Substitutions in a minibinder against a Hydrogenophaga Hpt domain

The target was an Hpt domain-containing protein from Hydrogenophaga.

Target sequence: MQLIDHATLNELREALGDELDGIVKLYVDGLPEQSAHLVALLSASDWVALRRTAHSLKGSSISMGAEQLGALAAQIEKLAATGMGSTELDTAVARVAALALETANAYVESGWVRT

Starting binder sequence: SKEERILAEMRRVAEFFRGRIEKLEEELLEAVRSGDEEEAEATKRQIELEVLMFILAMRRLIGIYKEVQAAQ

A model of the two together, with the target as the first chain:
């Protein structure tokens, strides 16, 4: 499983041309805030909002080709759906912040985000 | 011909987004059937992103097609 599915992004680039730049940038620029939001929701034990936020991150990640981040977000969504905390959920949310940063850097280093 | 290639590209782009949106529509239907309002809302927003990208892609290709027609 890749950090970024370049084949998907190439298909999006061919279809959208330069319009893709703004869409990818919006996604990437939002990752730090979404990660921090997941952490805050976990700390507040707000399982409903945690599930919703994780689902949103999963969806945007799949659309943009961020396969690993999408899979981790799906795991958080599933765990939050139980309606209670767990060590497994704590671990998954802690991993999301690091993976989101790694993912954002990969988009930048691969040239998908204009700086 | 340039026109034929652009029309073929439009069909390919339409199939690309249709596949992605159909999968999401199945997920939305499951969320609705299960009464999971949070999941349904989040899935709807993902569909909206895909639809926006499809619209932008089609506008771009239609513009190119019109330019090629005008050059004839």
């Amino acid at each position: 499983m890749q950090l970024i599915d370049h084949a998907t992004l190439n298909e999006l680039r061919e279809a959208l041309g330069d319009e893709l730049d703004g869409i990818v940038k919006l996604y990437v620029d939002g990752l730090p805030e979404q990660s921090a939001h997941l952490v805050a929701l976990l700390s507040a034990s707000d399982w409903v909002a945690l599930r919703r936020t994780a689902h949103s991150l999963k969806g945007s990640s799949i659309s943009m080709g961020a396969e690993q981040l999408g899979a981790l977000a799906a795991q958080i969504e599933k765990l939050a759906a139980t309606g209670m905390g767990s060590t497994e959920l704590d671990t998954a949310v802690a991993r999301v912040a690091a993976l989101a940063l790694e993912t954002a850097n990969a988009y930048v280093e691969s040239g998908w985000v204009r700086t | 011909s340039k026109e034929e290639r652009i029309l073929a590209e439009m069909r390919r782009v339409a199939e690309f987004f249709r596949g992605r949106i159909e999968k999401l529509e199945e997920e939305l239907l499951e969320a609705v059937r299960s009464g999971d309002e949070e999941e349904a809302e989040a899935t709807k927003r993902q569909i909206e992103l895909e639809v926006l990208m499809f619209i932008l892609a089609m506008r771009r290709l239609i513009g190119i097609y019109k330019e090629v027609q005008a050059a004839q």

All structures here were computed, and every statement about binding is a prediction from a modelled interface, not a measurement.

Introducing F17H into the binder was predicted to lower its affinity for the target sharply. In the starting design, Phe17 on the binder's first helix rested against the target's Leu12. With histidine there, the binder could not be placed on the target with confidence. Histidine keeps a ring but is smaller and more polar, so it probably made a poor partner for a leucine. The starting design remained the parent, the best design so far, from which the next variant was made.

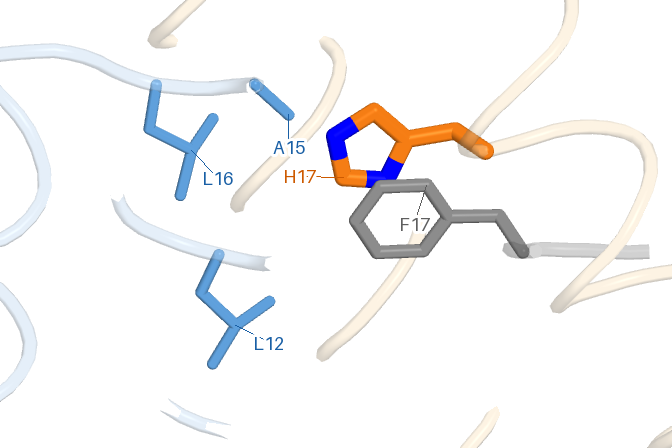
F17H near the target's Leu12, Ala15 and Leu16, with the old side chain in gray, the new one in orange and target residues in blue. In every panel, a dashed line is a polar contact in that particular model; the text counts only contacts that most of the models share.

Introduced into the parent, T43D produced a gain in predicted binding. Thr43, on the binder's second helix, had formed a hydrogen bond with the target's His55. Asp43 kept that bond and also lay against the histidine, whose ring NH is a natural donor for a carboxylate. Elsewhere, the binder's Arg20 gained a hydrogen bond to the target's Ser63, its Gln46 switched from bonding the backbone of target Gly59 to that of Ser60, and its Ala42 eased away from His55. A closer fit to the histidine plausibly helped, perhaps together with these shifts. T43D was carried forward.

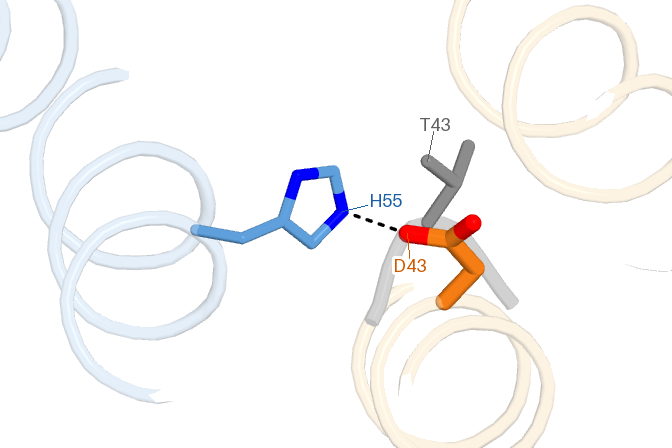
T43D beside the target's His55.

Taken alone, the E50S variant was expected to bind much less tightly than the parent. Glu50, on the second helix, had made a hydrogen bond to the target's Ser63, and the variant yielded no reliable model of the complex. Serine can form hydrogen bonds too, but it was probably too short to span this gap. Glu50 stayed.

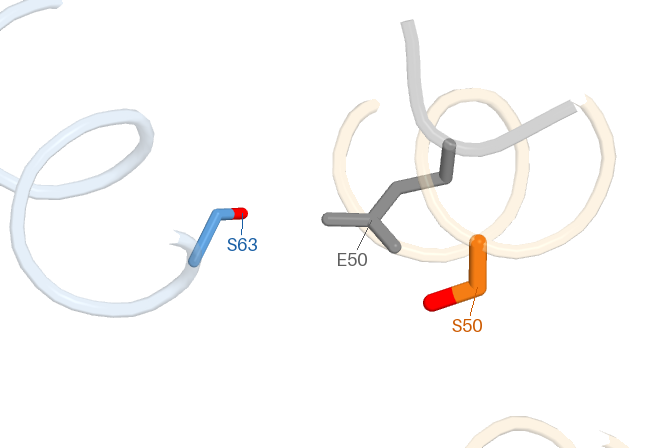
E50S and the target's Ser63.

For E38D, the short version was that predicted binding hardly changed. Glu38, near the start of the binder's second helix, lay against the target's Arg52 and formed a salt bridge with it. Asp38 did the same despite being one methylene shorter, perhaps because a long, flexible arginine can meet either acid. With nothing gained, the parent was kept.

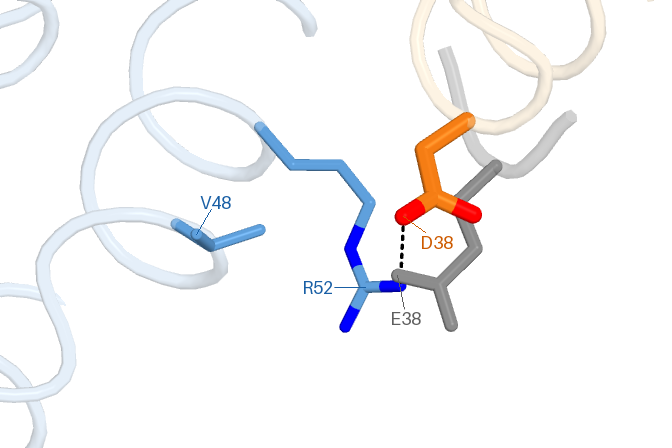
E38D with the target's Val48 and Arg52.

Introducing M53F greatly lowered the binder's computed affinity. Met53, on the second helix, sat in a hydrophobic patch formed by the target's Leu16, Ile23 and Met64. Phe53 touched the same residues, and the only contact lost was the hydrogen bond from binder Gln46 to the target's Ser60 backbone, so the contacts did little to explain so large a drop. A flexible methionine may follow the shape of this patch better than a rigid ring can. Met53 was retained.

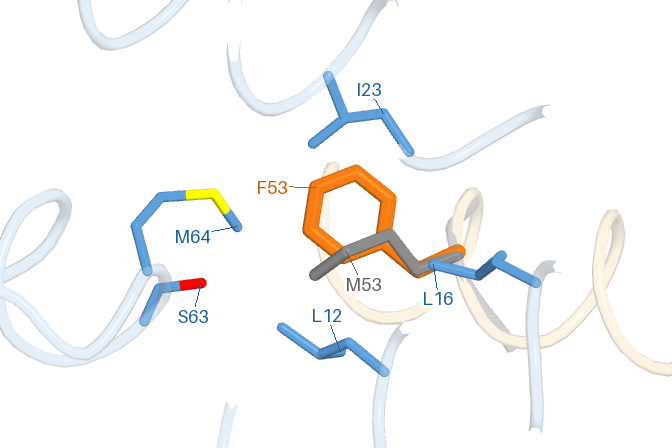
M53F among the target's Leu12, Leu16, Ile23, Ser63 and Met64.

Placed in the parent, E38N produced no net change in predicted binding. Asn38 still lay against the target's Arg52 but, being neutral, could not form the salt bridge that Glu38 had made. Together with E38D, this suggested that the charge pair contributed little, as often happens when water competes for both partners. The parent stayed as it was.

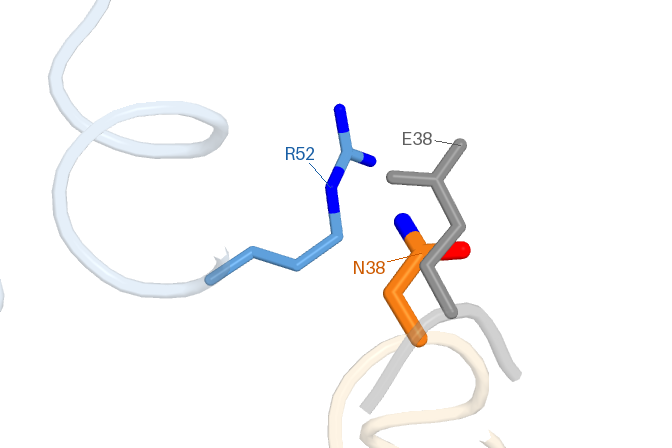
E38N next to the target's Arg52.

The variant combining R5K, L49I and L56A was expected to bind less tightly than the parent. Position 5, on the first helix, had no lasting contact with the target as either arginine or lysine. On the second helix, Leu49 had grazed the target's Ile23 and Ser63, whereas Ile49 made no consistent contact. Ala56, like Leu56, only brushed the target's Leu16 and Glu19. The hydrogen bond from binder Gln46 to the target's Ser60 backbone also disappeared. These modest changes singled out no cause, and none of the substitutions was kept.

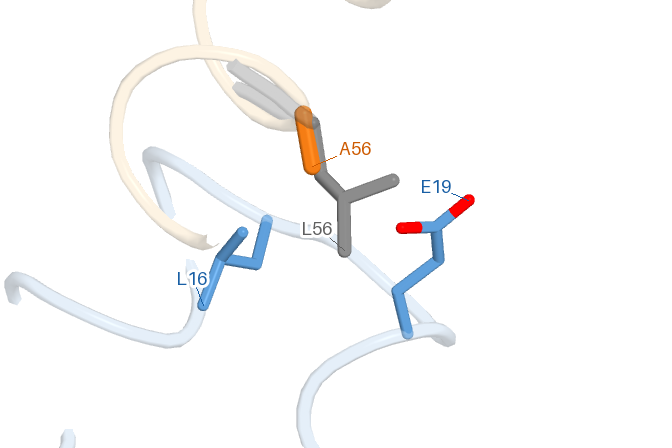
L56A near the target's Leu16 and Glu19.

For E27S, E38N and A42V together, the short version was much better predicted binding. Ala42, on the binder's second helix, had only skimmed the target's His55 and Ser56, while the larger Val42 fitted against both and against Arg52. Asn38 again gave up the salt bridge to Arg52 but stayed in contact. On the first helix, Glu27 had lightly touched the target's His55 and Lys58, and Ser27 brushed only His55. The binder's Glu39 settled against target Arg51 and moved clear of the like-charged Glu77.

Valine filling spare room was an attractive explanation, especially as E38N alone had been neutral, but its effect could not be separated from that of E27S or of the combination. The bond from binder Gln46 to the target's Ser60 backbone was lost here too, which argued against blaming it for the earlier drops. All three substitutions entered the new parent.

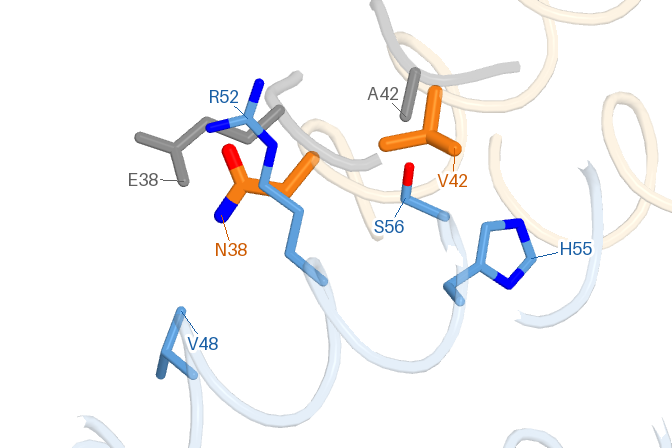
A42V and E38N with the target's Val48, Arg52, His55 and Ser56.

Introducing E41D, L56Q and R60I together was predicted to lower affinity steeply. The complex could no longer be modelled with confidence, leaving only the parent's contacts to go on. All three positions lay on the second helix, where Glu41 had made no regular contact and Leu56 had just reached the target's Leu16 and Glu19. Arg60, by contrast, had donated hydrogen bonds to the backbone of the target's Glu14 and Ala15 while lying along Leu16 and Gly17. An isoleucine side chain cannot make such bonds, so R60I was the leading suspect, although it was not tested alone. The variant was set aside.

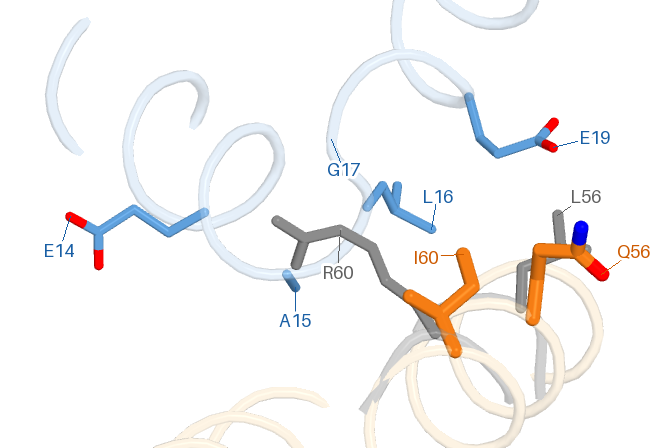
R60I and L56Q, laid onto the parent's pose, near the target's Glu14, Ala15, Leu16, Gly17 and Glu19.

Made in the parent, D43H produced a large loss in predicted binding. Asp43 had both touched and hydrogen-bonded to the target's His55, and with histidine in its place no dependable binding pose emerged. Since threonine had been accommodated and aspartate preferred, the site seemed to suit a compact side chain with an oxygen to accept a hydrogen bond. A second imidazole ring may have been too bulky. Asp43 remained.

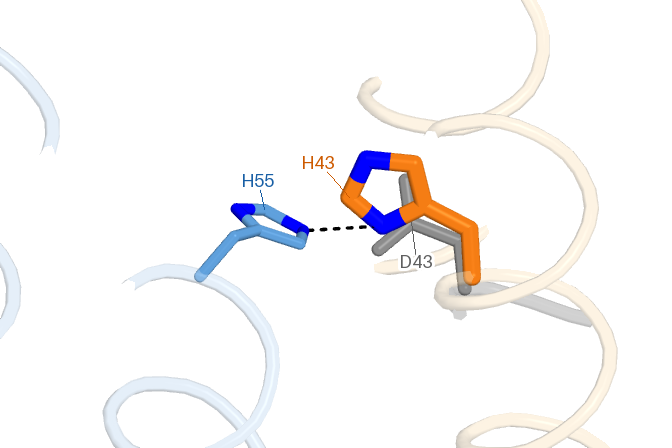
D43H facing the target's His55.

On its own, the F16V variant was expected to hold the target less tightly than the parent. Phe16, on the first helix, had covered the target's Glu11 and Leu12, but Val16 scarcely reached Glu11 and lost Leu12. The binder's Arg20 shifted its packing from target Ser63 to Leu12, and its Arg12 lost the salt bridge to Glu11. Valine is hydrophobic too, so the result suggested that this position also needed the reach and breadth of the ring. Phe16 was kept.

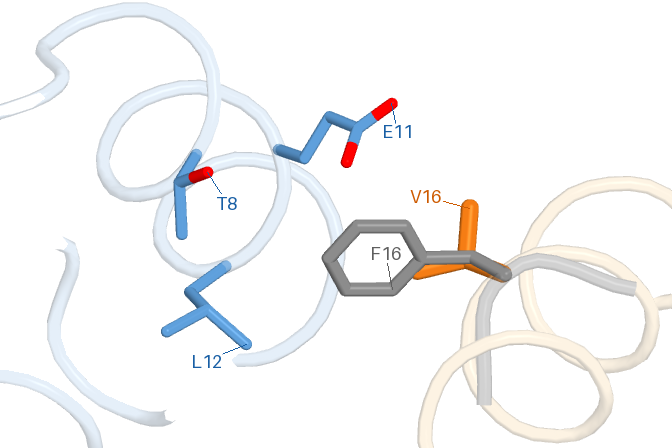
F16V with the target's Thr8, Glu11 and Leu12.

For K66R, the short version was essentially unchanged predicted binding. Position 66 lay toward the far end of the second helix, and neither side chain engaged the target in any sustained way. The binder's Val42 lost its contact with target Arg52 in this model, at no apparent cost. Exchanging one positive residue for another away from the interface offered little, and the parent stood.

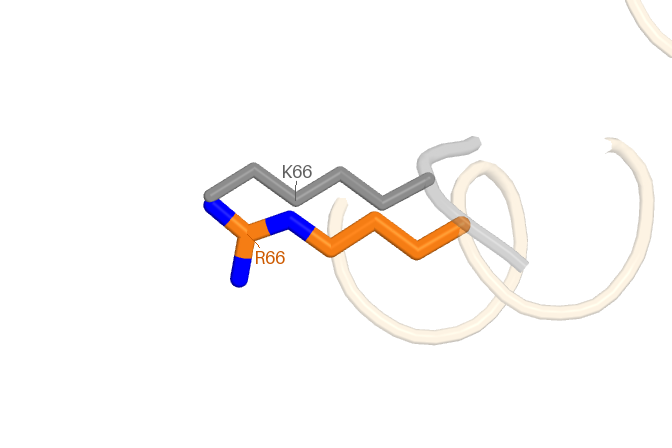
K66R, with no target residue close enough to be drawn.

Introducing Q46N cut the binder's computed affinity by a wide margin. Gln46, on the second helix, lay against the target's Gly59, as did Asn46. The differences appeared elsewhere: binder Glu39 left target Arg51 and came close to Glu77 again, and binder Val42 lost its contact with Arg52. That last change had been harmless with K66R. Glycine leaves room for a neighbouring helix to come close, and a shorter amide may have changed how the binder sat there, though the contacts only partly explained the drop. Gln46 stayed.

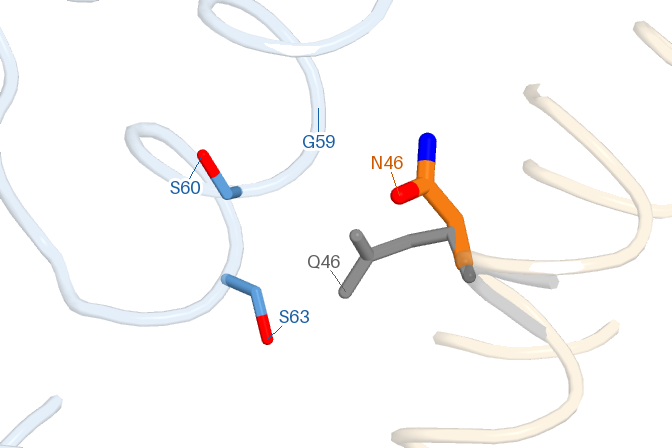
Q46N beside the target's Gly59, Ser60 and Ser63.

Introduced into the parent, E39I produced a gain in modelled binding. Glu39, early in the second helix, had lain against the target's Arg51 and His55 and formed a salt bridge with Arg51. Ile39 gave up the bridge while keeping contact with both residues. An arginine's hydrocarbon stem and a histidine's ring face can both take a nonpolar partner, which may have suited isoleucine. The substitution also removed a negative charge that had approached the target's Glu77 in some earlier models. E39I was carried forward.

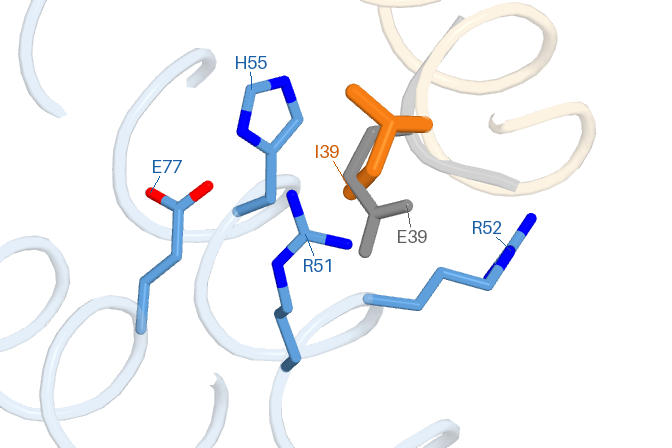
E39I among the target's Arg51, Arg52, His55 and Glu77.

The variant carrying F16K, E41R and V42A was expected to bind more weakly than the parent. Lys16 traded the phenylalanine's packing on the target's Glu11 and Leu12 for a salt bridge to Glu11, while the binder's Arg12 lost its own bridge to that residue. Arg41, like Glu41, stayed out of regular contact. Ala42 lost the valine's snug fit on target Arg52, His55 and Ser56, and binder Ile39 came away from Arg51. Binder Gln46 regained its bond to the target's Ser60 backbone. Reduced nonpolar contact at either 16 or 42 could have been responsible, and the parent was retained.

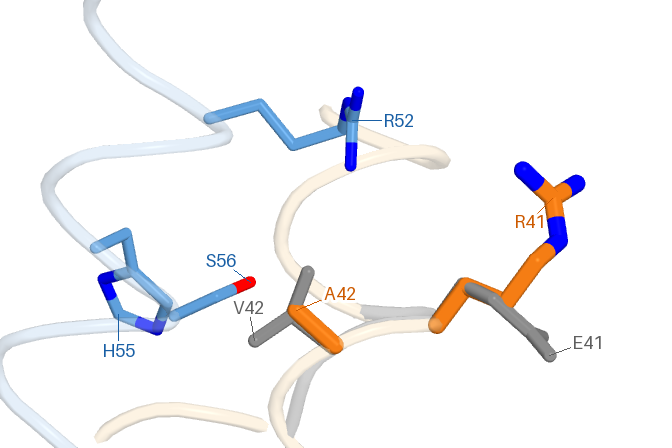
V42A and E41R near the target's Arg52, His55 and Ser56.

For F16K, N38S and E50I together, the short version was far weaker predicted binding. Lys16 again paired with the target's Glu11 in place of binder Arg12 and left Leu12 behind. Ser38 lay against target Arg52 as Asn38 had. Ile50 could not replace the glutamate's hydrogen bond to target Ser63 and hardly touched it. The binder's Arg20 shifted from Ser63 toward the target's Gly59 backbone and Ile62, and its Gln46 bonded to the backbone of target Ser56. Earlier single substitutions cast suspicion on positions 16 and 50, but their shares could not be assigned. Nothing was carried forward.

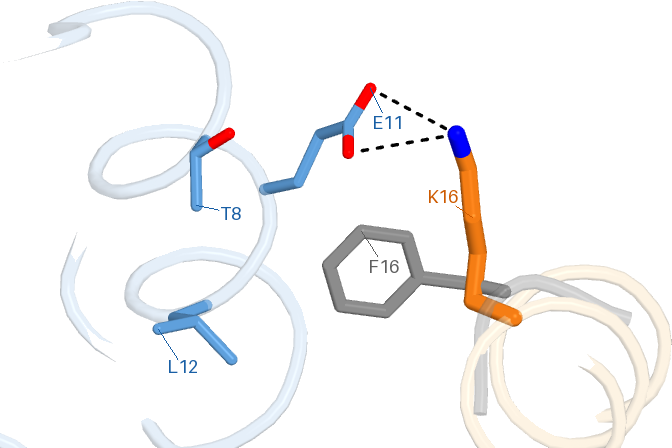
F16K with the target's Thr8, Glu11 and Leu12.

Introducing L49A, F54K and A57G, all on the second helix, was predicted to lower affinity greatly. No trustworthy model of the complex was obtained. In the parent, Ala57 had rested on the target's Ala15, while Leu49 and Phe54 had no persistent target contact. Glycine removes the contacting methyl group and tends to destabilize helices, and replacing large hydrophobic residues may have loosened the binder's own fold. Any of these could have contributed. The parent was unchanged.

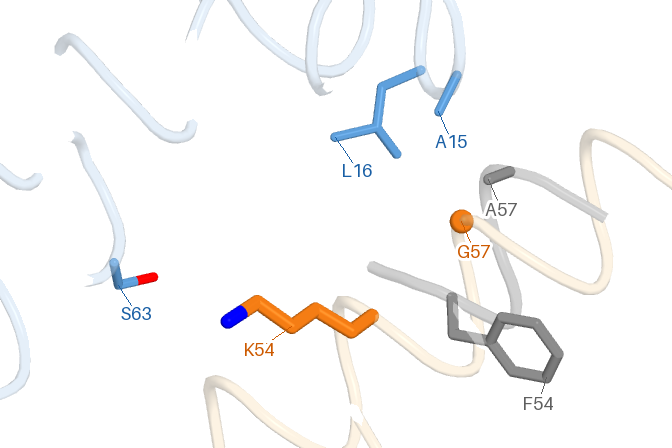
A57G and F54K, laid onto the parent's pose, near the target's Ala15, Leu16 and Ser63.

Introduced into the parent, E50H produced a loss in predicted binding. His50 made only glancing contact with the target's Ser63, without the hydrogen bond of Glu50. The binder's Arg20 also lost a hydrogen bond to Ser63, its Met53 lost contact with target Met64, and its Arg12 lost the bridge to Glu11. Serine, isoleucine and histidine had each appeared here in variants predicted to be weaker, suggesting that glutamate's length and carboxylate together suited Ser63. Glu50 was kept.

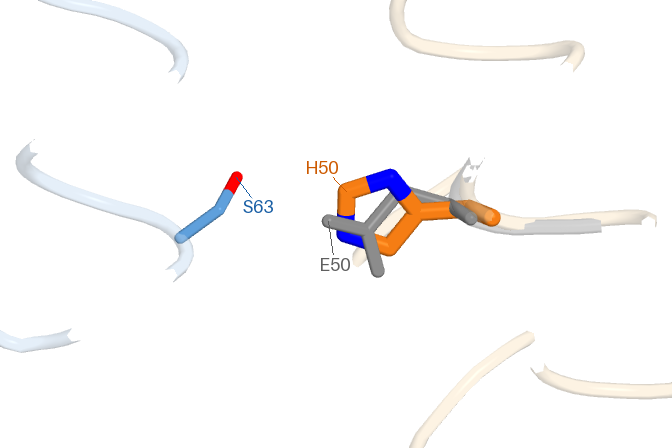
E50H and the target's Ser63.

The best design overall carried E27S, E38N, E39I, A42V and T43D. It had a confidently modelled interface and was predicted to bind far better than the starting design.

Final binder sequence: SKEERILAEMRRVAEFFRGRIEKLEESLLEAVRSGDENIAEVDKRQIELEVLMFILAMRRLIGIYKEVQAAQ

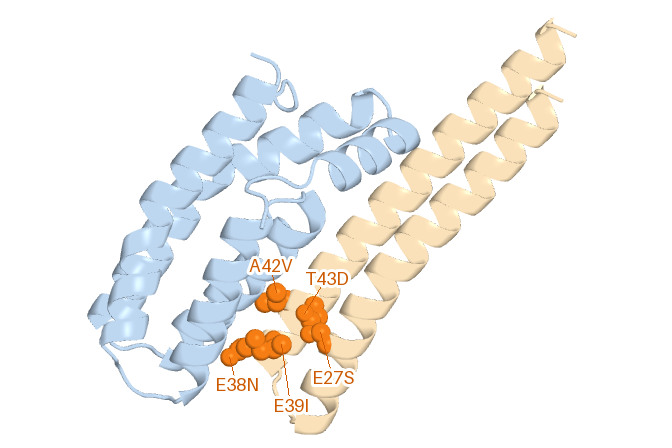
The final complex, with the target in pale blue, the binder in pale orange and the side chains that differ from the start as orange spheres.

On this target, the predictions favored nonpolar cover for the surface around Leu12, Leu16, Ile23 and Met64, supplied by phenylalanines at binder positions 16 and 17 and a flexible methionine at 53. Around the target's Arg51, Arg52, His55 and Ser56, they favored a compact hydrogen-bond acceptor, Asp43, beside the branched hydrophobic Ile39 and probably Val42, whose benefit was seen only in combination. They also favored long polar side chains in the middle of the interface: Gln46 near the target's Gly59, and Glu50 sharing Ser63 with the binder's Arg20. Arg60, which bonded to the target's backbone at Glu14 and Ala15, appeared worth keeping, though it was never changed alone.

The predictions disfavored smaller or more polar residues at binder positions 16 and 17, rings at 43, 50 and 53, and shorter side chains at 46 and 50. Positions 38 and 66 tolerated the single substitutions tried. Salt bridges were a poor guide to computed affinity, since the one at position 38 was dispensable and the one at 39 was better exchanged for nonpolar packing.